# DUF4411 Family Protein: Questions About a Minibinder, One Substitution at a Time

The target is a DUF4411 family protein from Bacteria.

Target sequence: MMLYIFDSGPLIDLFKHYKPEIFPTLWEKFDKLIEEDNLISVKEVYNEISNSTDALGDWSKNNKHLFFQPDIEEYNIILEIFQVKHFQHIIRKQEILEGKPVADPFVIAKAKYLNACVVTTEKYSENGAKVPNICEHFNVKCMNLTHFMKEEKWIF

Starting binder, 87 residues: MRRRRLRREDDEEREEEEIERLEKVRDKVAKQIASLIDEAIARAASGGGDEDDEEFFDYLEYDLRFLIKIFRQLQELLEEIRRRRRR

A model of the two together, with the target as the first chain:
Amino acid sequence: MMLYIFDSGPLIDLFKHYKPEIFPTLWEKFDKLIEEDNLISVKEVYNEISNSTDALGDWSKNNKHLFFQPDIEEYNIILEIFQVKHFQHIIRKQEILEGKPVADPFVIAKAKYLNACVVTTEKYSENGAKVPNICEHFNVKCMNLTHFMKEEKWIF
Amino acid sequence: MRRRRLRREDDEEREEEEIERLEKVRDKVAKQIASLIDEAIARAASGGGDEDDEEFFDYLEYDLRFLIKIFRQLQELLEEIRRRRRR
Repeated sequence: MMLYIFDSGPLIDLFKHYKPEIFPTLWEKFDKLIEEDNLISVKEVYNEISNSTDALGDWSKNNKHLFFQPDIEEYNIILEIFQVKHFQHIIRKQEILEGKPVADPFVIAKAKYLNACVVTTEKYSENGAKVPNICEHFNVKCMNLTHFMKEEKWIF
Repeated sequence: MRRRRLRREDDEEREEEEIERLEKVRDKVAKQIASLIDEAIARAASGGGDEDDEEFFDYLEYDLRFLIKIFRQLQELLEEIRRRRRR
């Protein structure tokens, strides 16, 4: 039984590309994973998406129980991620210049703590500090939305 | 096993241990904040003008904002637990 921790990216892509009235079976499978506690996210992802005035924002407010606060030990992992100088430098540059929210350490820490898999739309790059790069450094499983769909046999 | 007479006392001990663990992590964050400030003072006192110093000061605000955010989250958790104890 695999537990998935969703980043903001996969949620954005699902709501952007898979309208429920066209893909009702996809959303039934998605809701089932949530109901079975096999798919969760974190409070910082909620903070990133809930202020939107679109379907995703509305959905997030109706599904707040999906978004968990960190356990105590996750804060120690978050601090460890922050202390890796290579990631610190690149993350700081991206946050300052690109205005991206700081949810990545929370997603990765939750997955590390629960021995779960991060699902993200960010791509690995050599010498980068995207979610896949940080996951690799901390031995956290990581996959993209397409790989997640294949793993869960979402073939429509 | 006759643990029911001590159940309330066991819950209180578990909460005290949780509070202590949270306080320890919060204090670790506070020490990191203090360390950043001490480093900023030291770099400023040394002239503060080389490329490493400029990079440090460029990112100082972000680093402090992140650590203060974590500190506040831990403090909110502590206050929530303490409010539940008073019930």

Every statement about binding here rests on scores computed from predicted structures; neither the structures nor the outcomes have been measured in a laboratory.

## Trial 1: Q32M

Would the Q32M variant of this binder be expected to hold the target more tightly or more loosely than the parent, here the starting design?

More tightly, by prediction. Position 32 lies in the binder's first helix, where Gln32 only grazes the target's Leu79 and Gln83. Met32 packs against both and also reaches the target's Phe82. The gain comes even though binder Lys28 loses its hydrogen bond to the target's Asn76, and binder Tyr59 its packing on the target's His89. A flexible, greasy side chain probably suits this largely hydrophobic patch better than a polar amide. Q32M is carried forward into the new parent.

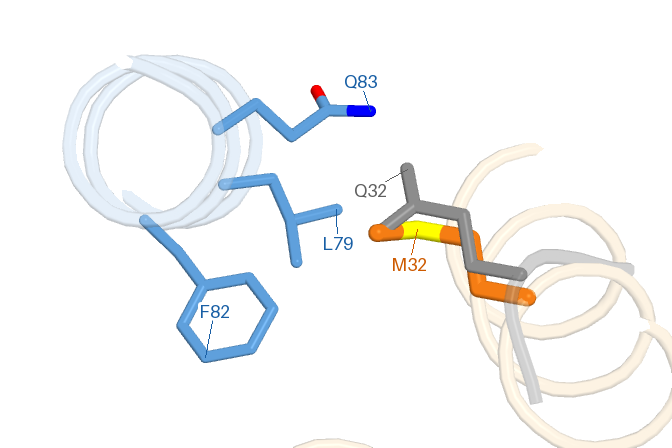
Close-up of Q32M, with the old side chain in gray, the new one in orange and the target's Leu79, Phe82 and Gln83 in blue. Dashes in these pictures mark polar contacts in a single prediction; a bond that most other predictions lack is treated as absent in the text.

## Trial 2: E18R

Is the E18R variant better, worse or the same as the parent for binding the target?

About the same, as modelled. Residue 18 is in the first helix, and Glu18 packs on the target's Ile72. Arg18 does likewise, so the charge flips while the listed contact stays put. That unchanged contact may be why the prediction hardly moves. The parent keeps Glu18.

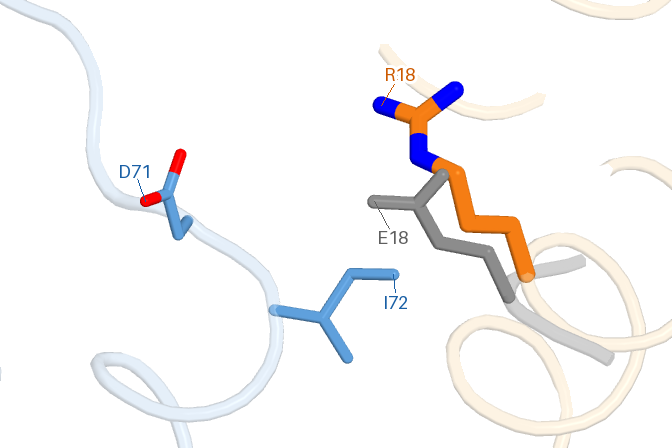
Close-up of E18R, with the target's Asp71 and Ile72 drawn.

## Trial 3: L67Y, I70Q and E80H

How does predicted affinity change when L67Y, I70Q and E80H are made together?

It falls by a large margin. All three positions are in the binder's second helix. In the parent, Leu67 packs on the target's Phe82, Ile70 packs on the target's Tyr75 and Phe106, and Glu80 makes only marginal contact with the target's Gln69. With the substitutions in place, the model no longer settles on a trustworthy arrangement, so there are no new contacts to interpret. Placing polar Gln70 between two aromatic rings is a plausible cause, but the trial cannot separate the three changes. None is kept.

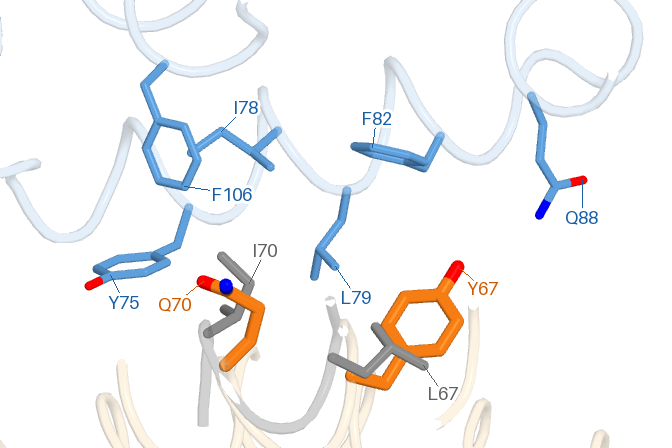
Close-up of L67Y and I70Q, with the target's Tyr75, Ile78, Leu79, Phe82, Gln88 and Phe106 drawn.

## Trial 4: R3K

Does the R3K variant bind the target less well than the parent?

No, just about as well, according to the prediction. Residue 3 is in the loop at the start of the binder and has no lasting contact with the target, either as Arg or as Lys. The positive charge is also preserved, which fits the flat result. Elsewhere, binder Arg21 loses its salt bridge with the target's Glu73, without a clear cost. The parent retains Arg3.

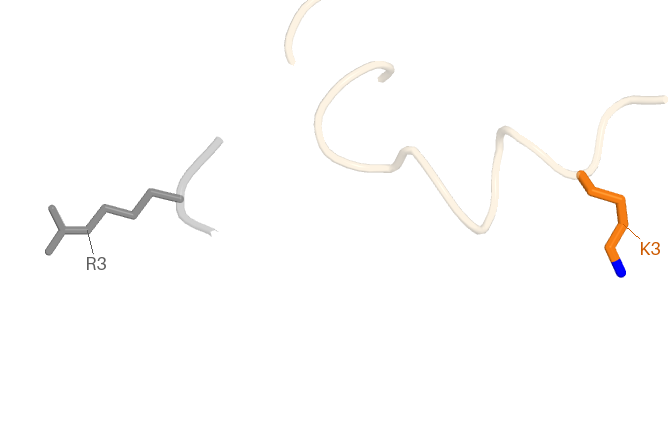
Close-up of R3K, with the old binder laid onto the new pose and no target residue close enough to be drawn.

## Trial 5: V29I and L74F

With V29I and L74F together, is the binder predicted to grip the target more tightly or more loosely than the parent?

Far more loosely, unfortunately. Val29, in the first helix, packs on the target's Leu79, and Ile29 still does. Leu74, in the second helix, packs on the target's Tyr75, and Phe74 still does. The losses are at neighboring binder residues: Tyr59 leaves the target's Lys93, Gln73 leaves Phe106 and Leu77 leaves Tyr75. Both new side chains are larger, so crowding may be to blame, though these contacts alone hardly account for so steep a drop. Neither substitution is kept.

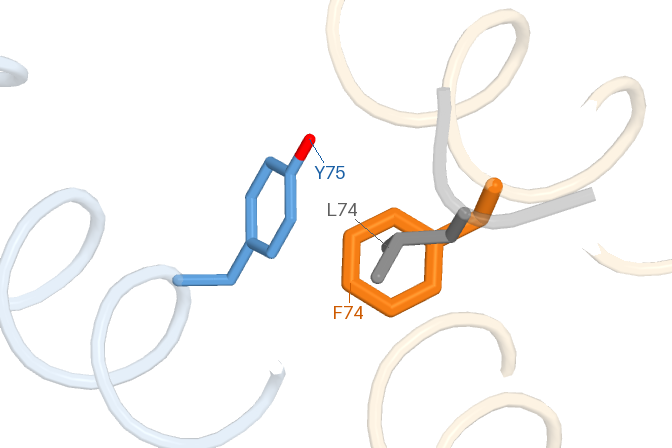
Close-up of L74F, with the target's Tyr75 drawn.

## Trial 6: M1S, Y59H and K69Y

Taken together, do M1S, Y59H and K69Y make the binder better, worse or no different from the parent?

Better, by prediction. Residue 1, in the opening loop, has no steady target contact before or after. In the second helix, Tyr59 packs on the target's Arg92, Lys93 and Ile96, whereas His59 keeps only Arg92 and adds a hydrogen bond to it. Lys69 has a salt bridge with the target's Glu44; Tyr69 replaces it with a hydrogen bond and also packs on the target's Pro101 and Phe106. Binder Phe66 now reaches those two residues as well, while Gln73 and Leu77 lose contacts with the target's Tyr75. Tyrosine's mix of ring and hydroxyl seems suited to this spot, but the gain belongs to the set. All three substitutions join the parent.

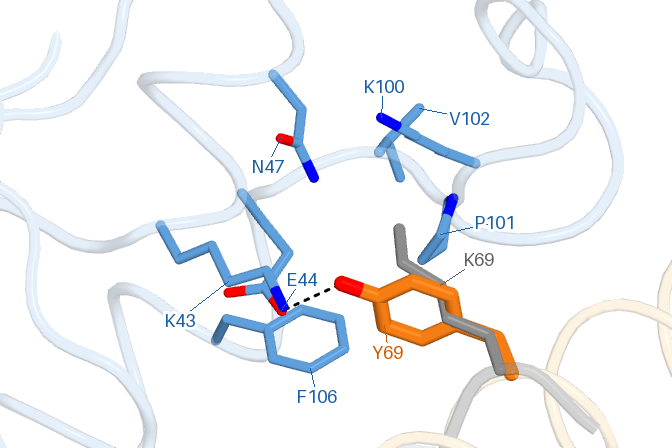
Close-up of K69Y, with the target's Lys43, Glu44, Asn47, Lys100, Pro101, Val102 and Phe106 drawn.

## Trial 7: E76W

What change in predicted affinity results from E76W?

Practically none. Glu76 is in the second helix and has no steady contact with the target. Trp76, though much larger, manages only a glancing touch on the target's Gln69. Size probably brings little where there is so little surface to cover. The parent stays as it is, with Glu76.

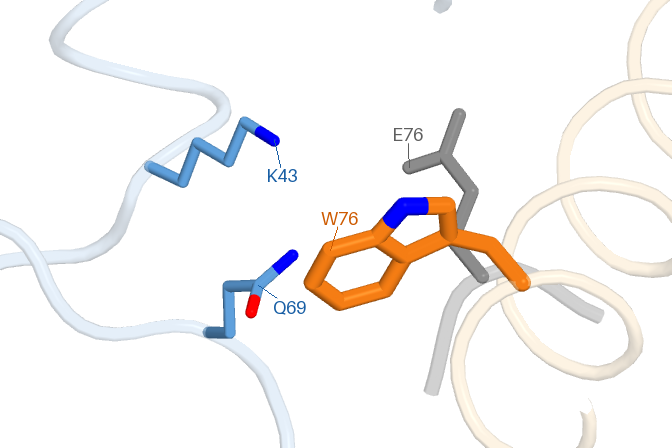
Close-up of E76W, with the target's Lys43 and Gln69 drawn.

## Trial 8: D63N, R65M and F66V

Does the variant carrying D63N, R65M and F66V bind the target less well than the parent?

Yes, less well, the model suggests. All three are in the second helix. Asp63 packs on the target's Phe82 and has a salt bridge with Arg92; Asn63 keeps only the packing. Arg65 brushes the target's Gly99, while Met65 packs on Ile96. Phe66 touches six target residues, Ile78, Phe82, Ile91, Pro101, Pro105 and Phe106, but Val66 touches just Phe82 and Val102. The whole pose also shifts. The smaller Val66 likely leaves a greasy pocket underfilled, although the other two changes may contribute. None is carried forward.

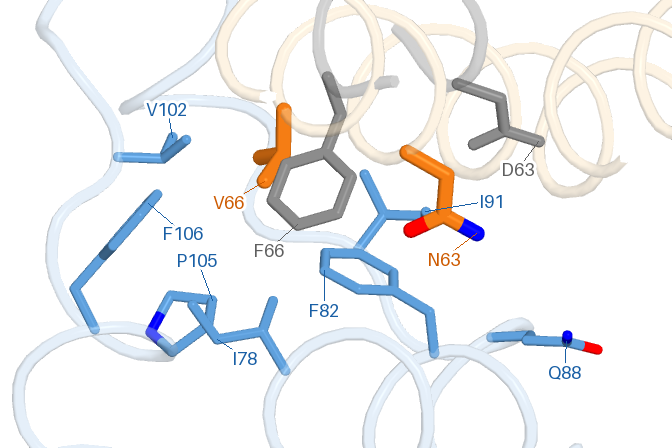
Close-up of F66V and D63N, with the target's Ile78, Phe82, Gln88, Ile91, Val102, Pro105 and Phe106 drawn.

## Trial 9: V29A, L67Q, Y69H and L74I

Would V29A, L67Q, Y69H and L74I in combination be expected to tighten or loosen the parent's hold?

To loosen it greatly. In the parent, Val29 packs on the target's Leu79, Leu67 on Phe82 and Leu74 on Tyr75, while Tyr69 hydrogen-bonds to Glu44 and packs on Pro101 and Phe106. The variant gives no dependable pose, so what the new side chains do is unknown. Polar Gln67 facing the target's Phe82 is one likely weakness, but no single change can be blamed. The parent is unchanged.

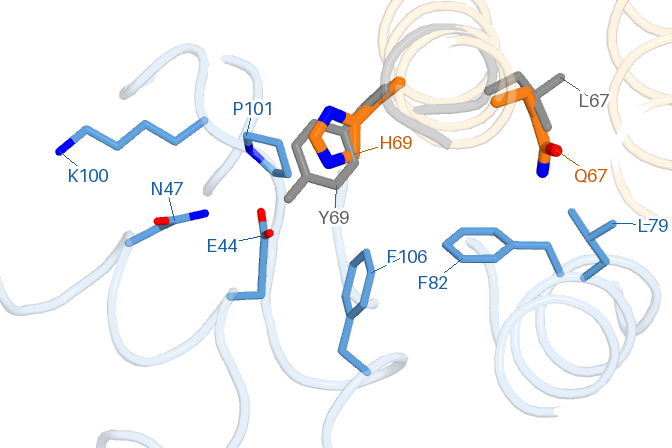
Close-up of Y69H and L67Q, with the target's Glu44, Asn47, Leu79, Phe82, Lys100, Pro101 and Phe106 drawn.

## Trial 10: L22G and I81M

Is the binder with L22G and I81M better, worse or the same as the parent?

Better, as predicted. Leu22, in the first helix, packs on the target's Ile72, and Gly22 scarcely meets it. Residue 81, in the second helix, has no steady target contact as either Ile or Met. Binder Leu77 gains packing on Ile72, while Glu18 and Arg21 lose theirs. On balance contacts are lost, so they do not explain the improvement. Both substitutions enter the parent, with the credit undivided.

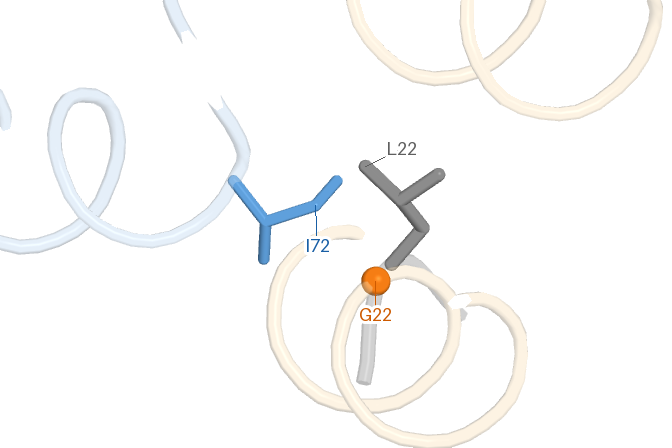
Close-up of L22G, with the target's Ile72 drawn.

## Trial 11: F66L and E76P

How do F66L and E76P together alter predicted affinity?

They lower it. Phe66 packs on the target's Ile78, Phe82, Pro101, Pro105 and Phe106. Leu66 holds on to Phe82, Pro101 and Phe106 and picks up Ile91, but gives up Ile78 and Pro105. Pro76, like Glu76, has no steady target contact. The loss of an aromatic ring may matter, but proline often disturbs helices, and this pair cannot tell the two apart. The parent keeps Phe66 and Glu76.

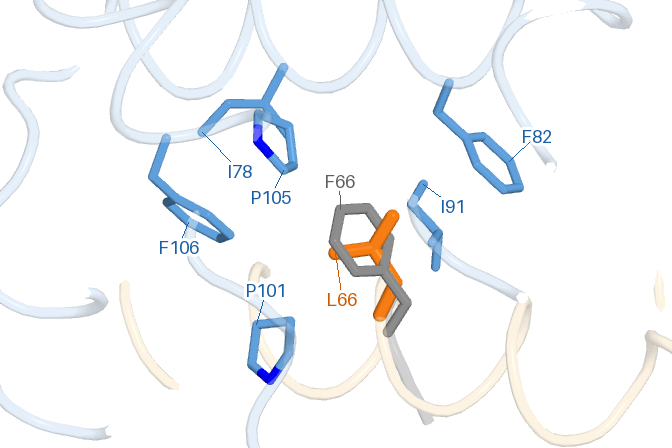
Close-up of F66L, with the target's Ile78, Phe82, Ile91, Pro101, Pro105 and Phe106 drawn.

## Trial 12: R14Y, E18R, R21L and V29A

Does the variant with R14Y, E18R, R21L and V29A bind less well than the parent?

No, it is predicted to bind better. All four positions are in the first helix. Residue 14 has no steady target contact before or after. Glu18 and Arg21 each only skim the target's Ile72; Arg18 instead forms salt bridges with Asp71 and Glu73, and Leu21 packs on Ile72 and Glu73. Ala29 still packs on Leu79, as Val29 did. Binder Val25, Lys28 and Ile70 gain contacts with the target's Ile72, Asn76 and Leu79, respectively. A positive charge beside two acidic residues is a sensible match, yet the benefit is shared by the group. All four are carried forward.

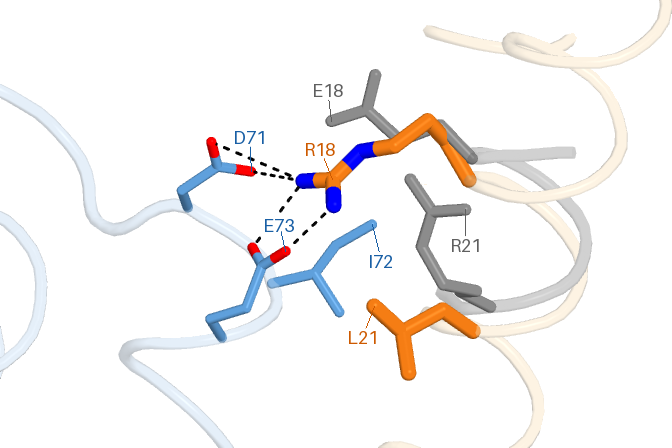
Close-up of E18R and R21L, with the target's Asp71, Ile72 and Glu73 drawn.

## Trial 13: R18Q, Y62A, D63V and R65A

Do R18Q, Y62A, D63V and R65A make for a tighter or looser predicted complex than the parent's?

Neither; it comes out about even. Gln18 loses both salt bridges and merely brushes the target's Ile72. Ala62 packs on Lys93, where Tyr62 had slight contact with Arg92 and Glu95. Val63 gives up the salt bridge with Arg92 but packs on Phe82 and Gln88. Residue 65 stays marginal. New salt bridges from binder Glu39 to the target's Lys85, and from binder Asp58 to Lys93, may offset the lost ones. The parent remains in place.

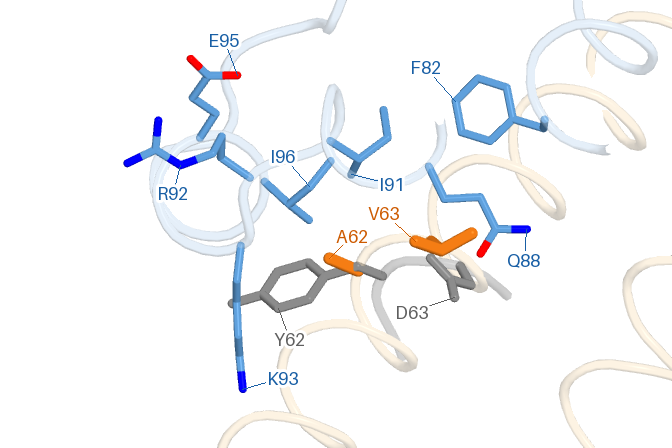
Close-up of D63V and Y62A, with the target's Phe82, Gln88, Ile91, Arg92, Lys93, Glu95 and Ile96 drawn.

## Trial 14: D58A

Is D58A better, worse or the same as the parent for binding the target?

The same, or nearly so, by prediction. In the parent, Asp58 in the second helix has no steady contact with the target, and Ala58 has none either. With no contact to lose, a level result is unsurprising. Arg18 and Ile70 of the binder gain packing on the target's Ile72 and Ile78, without visible benefit. Asp58 stays.

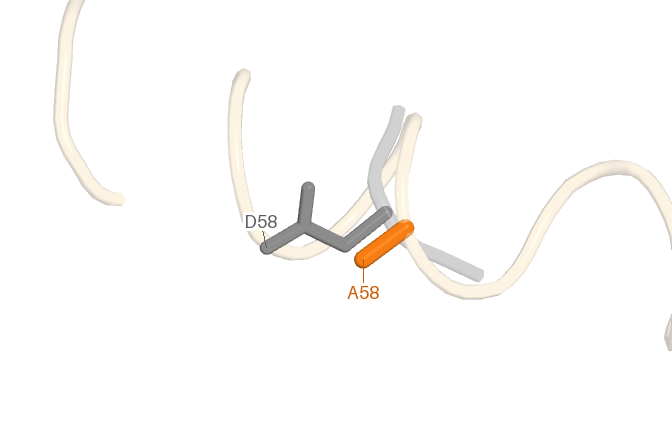
Close-up of D58A, with no target residue close enough to be drawn.

## Trial 15: R3K, I37K and R82Q

What happens to predicted affinity when R3K, I37K and R82Q are combined?

It drops. None of the three positions, in the opening loop, first helix and second helix, steadily touches the target before or after. Still, the pose shifts: binder Val25 loses the target's Ile72 and Gln73 its hydrogen bond to Lys43, while Tyr62 gains Ile96 and Tyr69 gains packing on Glu44. Swapping greasy Ile37 for a charged lysine might unsettle the binder itself, but the contacts do not prove it. None is adopted.

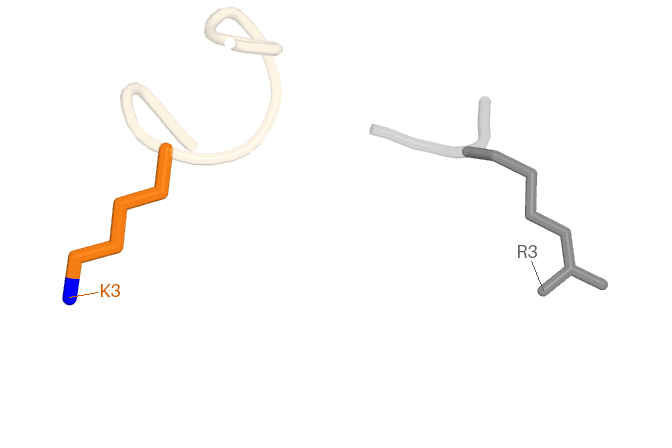
Close-up of R3K, with the old binder laid onto the new pose and no target residue close enough to be drawn.

## Which design comes out on top?

The parent established in trial 12 is the overall best, predicted to bind far better than the starting design. It carries M1S, R14Y, E18R, R21L, L22G, V29A, Q32M, Y59H, K69Y and I81M.

Final binder: SRRRRLRREDDEEYEEERIELGEKVRDKAAKMIASLIDEAIARAASGGGDEDDEEFFDHLEYDLRFLIYIFRQLQELLEEMRRRRRR

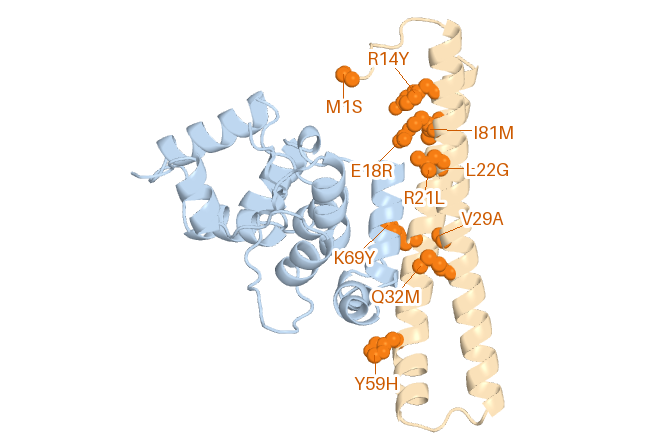
The whole final complex, with the target in pale blue, the binder in pale orange and the side chains that differ from the start as orange spheres.

## What does this target want from a binder?

The predictions favor a greasy, well-shaped second helix. Phe66 covers the target's Phe82, Ile91, Pro101 and Phe106, and both smaller replacements came in sets that scored worse. Leu67, Ile70 and Leu74 are best left alone: every set that altered them fell sharply, though no trial isolates one. At position 69, tyrosine pairs a hydrogen bond to Glu44 with packing on Pro101 and Phe106; it arrived in a favorable set.

On the first helix, methionine at 32 is the clearest lesson, since it was tested alone and improved the prediction over Leu79, Phe82 and Gln83. Leu21 suits Ile72, and Arg18 suits acidic Asp71 and Glu73, but that charge looks helpful rather than essential: arginine alone changed little in an earlier parent, and glutamine later sat in a set that broke even. Position 29 remains unsettled, as alanine appeared in both a failing and a successful set.

Polar side chains facing the target's aromatic residues are a risk, as is proline within the second helix. Changes at positions 3, 58 and 76 that were tried alone made little difference, so effort is better spent on the residues that touch the target.